User: How can a binder grip a surface that mixes acidic side chains, exposed loop backbone and small hydrophobic patches? My target is an aldehyde-activating protein from Caballeronia, and my binder is a nanobody.

Target: MNRTPIHQGHCACGAVSVSVLAEPKEVNLCHCMTCRRIHGAPFAVYAIFERDAVEVSGDTIAWASSPTGRRHHCAACGSPIYLVFDGVPEIEVPAGIFDEAGLYPPAYEIWCKTAEPWHDARGRPRYPHSRPD

Starting nanobody: EVQLVESGGGLVQAGGSLRLSCAASGFPVSTNIMGWYRQAPGKQRVVVASISPGGKTLYPDSVKGRFTISRDNAKNTVYLQMNSLKPEDTAVYYCAKIGRGKTGIEIHWGQGTQVTVSS

The predicted pose of the binder on its target:
Amino acid sequence: MNRTPIHQGHCACGAVSVSVLAEPKEVNLCHCMTCRRIHGAPFAVYAIFERDAVEVSGDTIAWASSPTGRRHHCAACGSPIYLVFDGVPEIEVPAGIFDEAGLYPPAYEIWCKTAEPWHDARGRPRYPHSRPD
Amino acid sequence: EVQLVESGGGLVQAGGSLRLSCAASGFPVSTNIMGWYRQAPGKQRVVVASISPGGKTLYPDSVKGRFTISRDNAKNTVYLQMNSLKPEDTAVYYCAKIGRGKTGIEIHWGQGTQVTVSS
Repeated sequence: MNRTPIHQGHCACGAVSVSVLAEPKEVNLCHCMTCRRIHGAPFAVYAIFERDAVEVSGDTIAWASSPTGRRHHCAACGSPIYLVFDGVPEIEVPAGIFDEAGLYPPAYEIWCKTAEPWHDARGRPRYPHSRPD
Repeated sequence: EVQLVESGGGLVQAGGSLRLSCAASGFPVSTNIMGWYRQAPGKQRVVVASISPGGKTLYPDSVKGRFTISRDNAKNTVYLQMNSLKPEDTAVYYCAKIGRGKTGIEIHWGQGTQVTVSS
């Protein structure tokens, strides 16, 4: 298989790098309090990839953010790197770690019940909680 | 409305095989992530196999090469073939529908089927 990455990113300190081999399946903007606290920001944008489309290099520390969810952070600087769920063949990567701007515009917003009142969704679909299947 | 009914569990000698079945109703297995989890006494429930709508599978190292998840979309049924069974595989096995619900990932469980592997 051709392993040429199409986009690359890294943590704040550079010790952990991420290469992606394909476009994401979905990109969303999440206002949930967990995302806000993890990122120290009023929301986070996540790109969701097939698990085998993402290559991570460097040491991460994982913690359980939910019964099935595991969030990985750079072992050196603490930058959030990716999120996986037990049994789900997907990997979610914060869009902010990628080197190039403009890669991953969100298609919809979730957990809008905790969105900042000044936030403008710019016509994107809004969900008060998660987006149900 | 979502129902998952497991069958095929039982007592088996170490080295033996079992095939578990999960009959699903209320949703199509073909468009959902389906999984098998197990729970040994006093332990947390853990995934042992999953299959995506596109057919991609995941297995933890402890069962890789021994367990195979599959599905029959026409029968709306998911299977777990378990080979080379070990006493450590003794657990209640649960079929699972893995989806997104109101608060994030939401798993619908069956009632479970007991698998006991004797030495």

Expert: It has to cover nonpolar surface while finding partners for the polar groups it buries. All structures and binding outcomes here come from computed models of the complex, not from measurement. Numbering runs sequentially along each chain rather than following an antibody scheme.

User: Is the K56T variant a stronger binder than the start?

Expert: Yes, it is predicted to be far stronger, and it becomes the working design. In CDR2, lysine forms a salt bridge with target D52. Threonine instead hydrogen-bonds to target E50 and D52 and rests against P89, while binder S52 gains a hydrogen bond to target E50. The shorter side chain probably lets the loop sit closer.

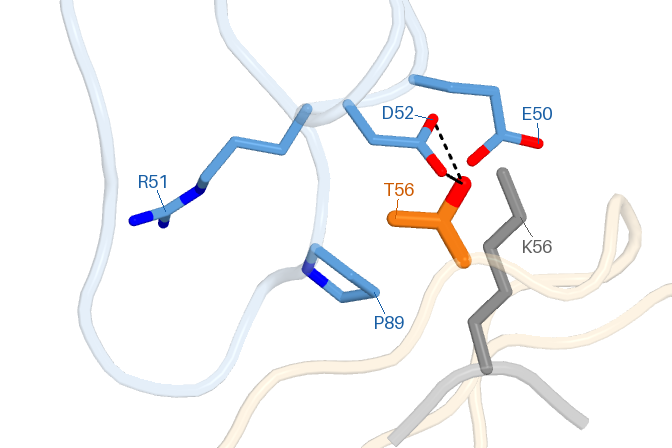
K56T, with the old side chain gray, the new one orange, and target E50, R51, D52 and P89 blue. The close-ups each come from a single predicted structure, whose polar contacts are dashed; the text counts only contacts that most of the models share.

User: How would S50R change engagement with the target?

Expert: It greatly weakens predicted engagement and is dropped. This CDR2 serine hydrogen-bonds to the backbone of target G87. The variant has no reliable modelled placement, so crowding by arginine is only a plausible explanation.

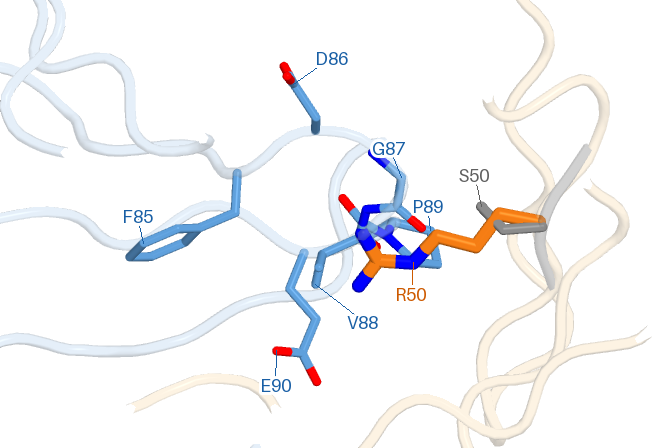
S50R laid onto the earlier pose, beside target F85 through E90.

User: Does P53S/G99R/G104D improve complementarity?

Expert: Yes, predicted binding improves, and all three substitutions carry forward. The pose shifts. In CDR2, S53 hydrogen-bonds to target K25, where proline had no steady partner. In CDR3, two glycines that only grazed the target give way to R99, which bonds to the backbone of target R131 and lies against D133, and binder D104, which bonds to target T68 and contacts S66 and P67. No single substitution can take the credit.

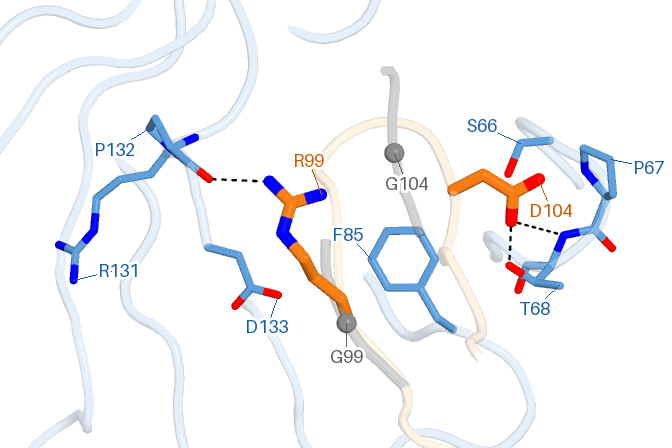
G104D and G99R, with the old binder laid onto the new pose, near target S66, T68, R131 and D133.

User: Should R99K bind worse than the working design?

Expert: No, it is expected to bind about the same, so R99 stays. Lysine keeps the hydrogen bond to target R131's backbone and the contact with D133, suggesting that either long, positive side chain serves.

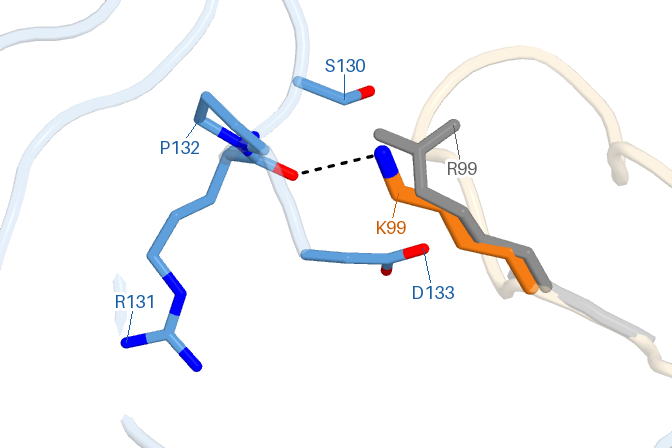
R99K beside target S130, R131, P132 and D133.

User: Does S50R/G54T/D104S weaken or strengthen the grip?

Expert: It sharply weakens the predicted grip and is rejected. The original residues hydrogen-bond to target G87, E50 and T68 respectively, and the variant cannot be placed with confidence. S50R was very damaging alone and may be enough to explain this step.

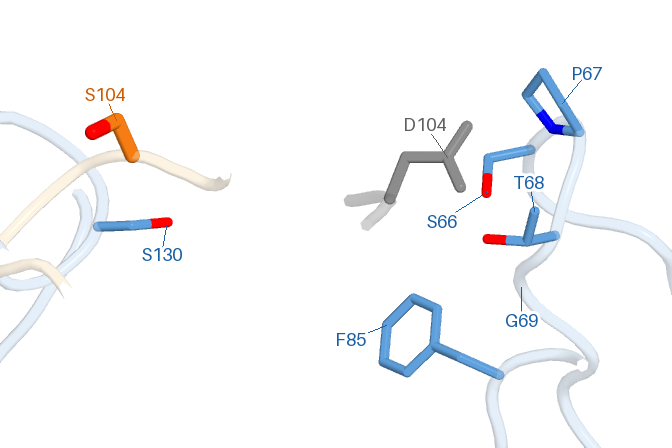
D104S laid onto the earlier pose, near target S66, P67 and T68.

User: Is I51V/G55Q/I98R a stronger binder than the working design?

Expert: No, it is predicted to be far weaker and is set aside. Binder positions 51 and 55 hardly reach the target before or after. In CDR3, R98 presses against target F85 and V88, where isoleucine only brushed G87 and V88, and binder L58 loses contact with target R51 and P89. A bulky charge on that nonpolar patch may unseat CDR2, though this step does not isolate it.

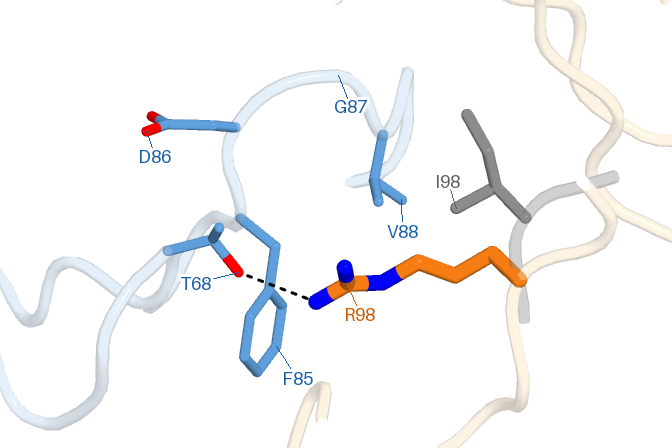
I98R near target F85, G87 and V88.

User: How would R100N/G101L change engagement?

Expert: It strengthens modelled engagement, and both join the working design. Binder R100 forms salt bridges with target E26, E90 and E92; asparagine gives these up, hydrogen-bonding to E92 and staying against F85. Where glycine made little contact, binder L101 rests on target S130 and bonds through its backbone to W111. Binder K102 also gains contact with target L83, and binder T103 with target C32 and W111, so CDR3 seems better seated overall.

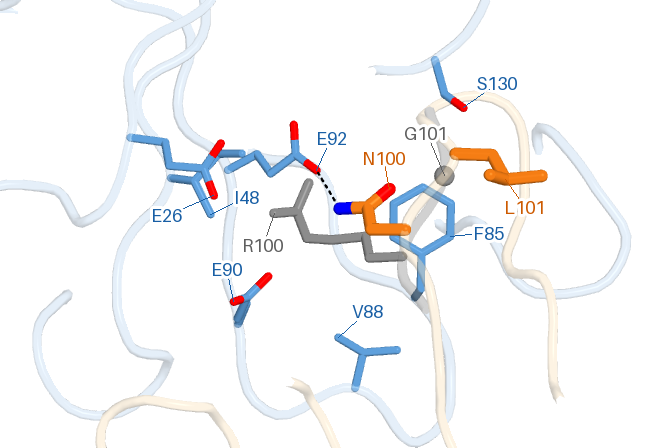
R100N and G101L among target E26, F85, E90, E92 and S130.

User: Does G54A improve the fit at the interface?

Expert: No, predicted binding is essentially unchanged, and glycine stays. Its backbone hydrogen bond to target E50 gives way to alanine packing on that residue, while binder S53 and T56 lose hydrogen bonds to target K25 and D52. The new packing may offset those losses.

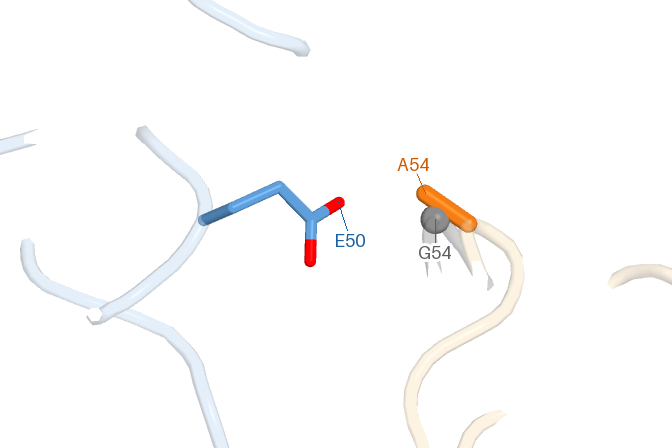
G54A beside target E50.

User: Should S50V/S52I/G54Y bind worse than the working design?

Expert: Yes, far worse by prediction, so it is dropped. Valine and isoleucine still touch target P89, and tyrosine lies against K25 and E50, but CDR2 loses hydrogen bonds to target G87, E50 and K25. Nonpolar bulk apparently cannot replace that network.

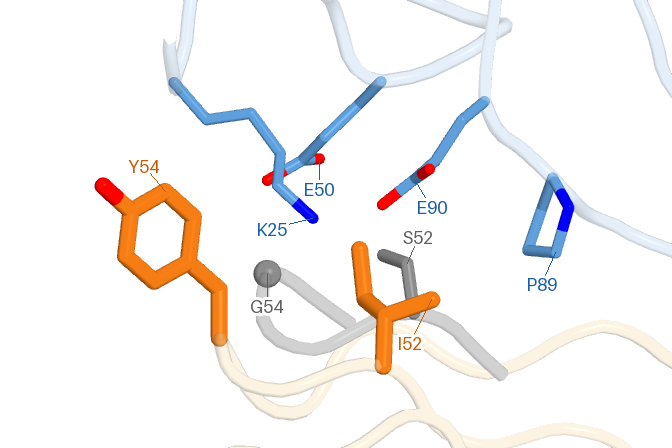
S52I and G54Y near target K25, E50, P89 and E90.

User: Does S52F/R99I loosen or tighten the grip?

Expert: It greatly loosens the computed grip and is not kept. Phenylalanine contacts target K25, E50, P89 and E90, but binder positions 52 to 54 lose their hydrogen bonds to the target. Isoleucine only skims target D133, forfeiting arginine's salt bridge there and its bonds to S130 and R131. Either change could be responsible.

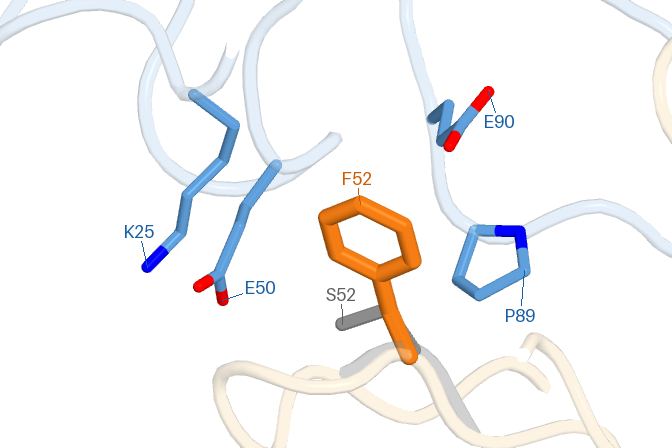
S52F among target K25, E50, P89 and E90.

User: Is S50F/L58E/L101E a stronger binder?

Expert: No, it is predicted to be much weaker, and the working design stands. Phenylalanine covers target G87 through P89 without serine's hydrogen bond. Binder E58 keeps leucine's contact with target P89 but loses R51 and G87, while binder E101 still reaches target W111 and S130. Binder V47 and T56 also lose packing, which suggests the damage lies around CDR2.

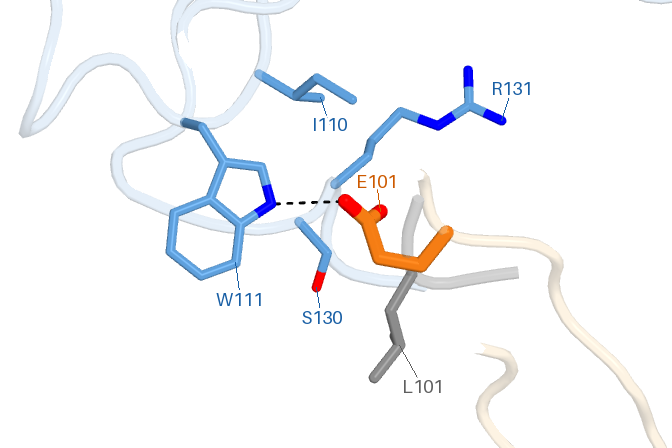
L101E near target I110, W111, S130 and R131.

User: How would I33L change engagement?

Expert: It leaves predicted engagement about the same, so I33 remains. Both side chains reach target E90 from CDR1. Leucine adds target V88, while binder S52 loses contact with target P89, apparently an even trade.

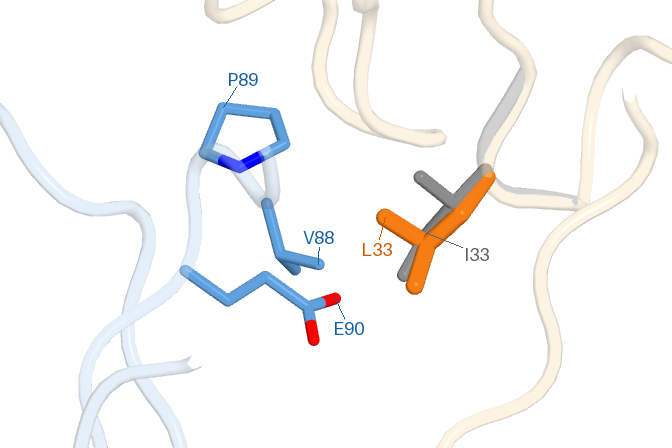
I33L beside target V88, P89 and E90.

User: Does I33H/S52K/D104T improve complementarity?

Expert: No, predicted binding worsens greatly, and the variant is rejected. It alters all three binder loops, at residues that contact target E90, E50 and P89, and S66 and T68. No trustworthy pose emerges, so contacts cannot show which substitution matters most.

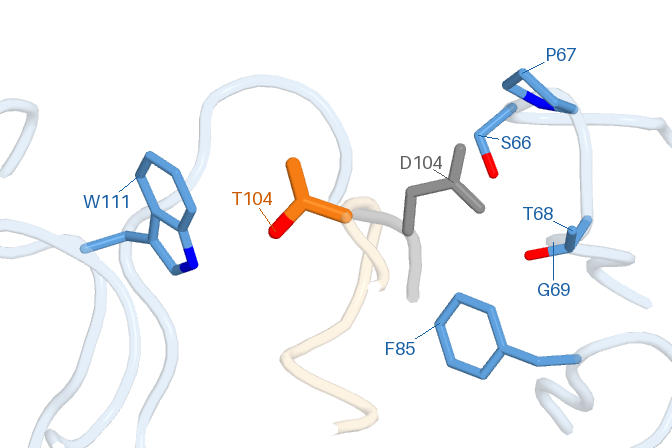
D104T laid onto the earlier pose, near target S66, P67 and T68.

User: Should G54L/N100R/K102H bind worse than the working design?

Expert: No, about the same is expected, and it is not adopted. Leucine trades glycine's backbone bond to target E50 for packing, and arginine restores the salt bridges to target E26, E90 and E92. Histidine occupies lysine's pocket by target C30, Y46 and I110, with a hydrogen bond to E92 replacing the salt bridge. Gains and losses may cancel.

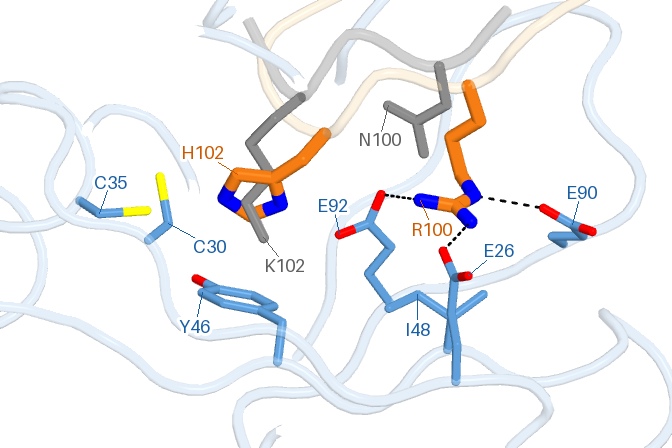
K102H and N100R among target E26, C30, Y46, E90 and E92.

User: Does N100R/T103L weaken or strengthen the grip?

Expert: Neither: the modelled grip is essentially unchanged, and the working design stays. Arginine again reaches the target's glutamates, while leucine keeps threonine's contacts with target C32 and W111 and its backbone bond to S66. The added salt bridges bring no evident net gain, perhaps because burying charges costs their hydration.

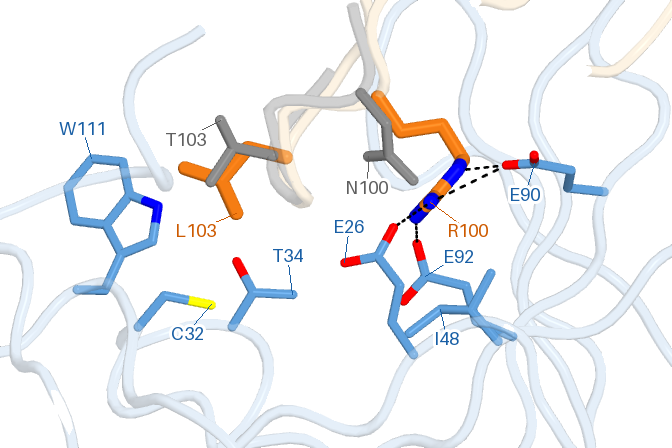
N100R and T103L near target E26, C32, E90, E92 and W111.

User: Which design is best overall?

Expert: The one carrying P53S/K56T/G99R/R100N/G101L/G104D. Its interface is confidently modelled, and it is predicted to bind far better than the start.

Final nanobody: EVQLVESGGGLVQAGGSLRLSCAASGFPVSTNIMGWYRQAPGKQRVVVASISSGGTTLYPDSVKGRFTISRDNAKNTVYLQMNSLKPEDTAVYYCAKIRNLKTDIEIHWGQGTQVTVSS

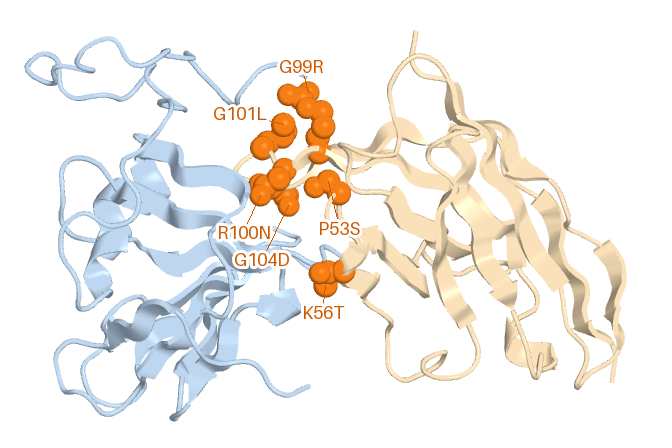
The final complex, with the target pale blue, the binder pale orange and side chains that differ from the start as orange spheres.

User: What does this target want from a binder?

Expert: In CDR2, the predictions favor small polar side chains: serines at 50, 52 and 53 to bond with target G87, E50 and K25, and threonine at binder 56, the only gain traced to one substitution. Binder L58 adds nonpolar cover over target G87 and P89.

In CDR3, they favor a long positive residue at 99 near target D133, leucine at 101 against target S130, lysine or possibly histidine at 102 reaching target E92, and aspartate at 104 bonding to target S66 and T68. Binder I105 covers target F85 and V88. Binder positions 33, 54, 100 and 103 appear to allow some variation.

They disfavor arginine at binder 50 and, judging from combined substitutions, bulky or nonpolar replacements for the serines at 50 and 52, a charge at 58 or 98, and loss of the positive side chain at 99.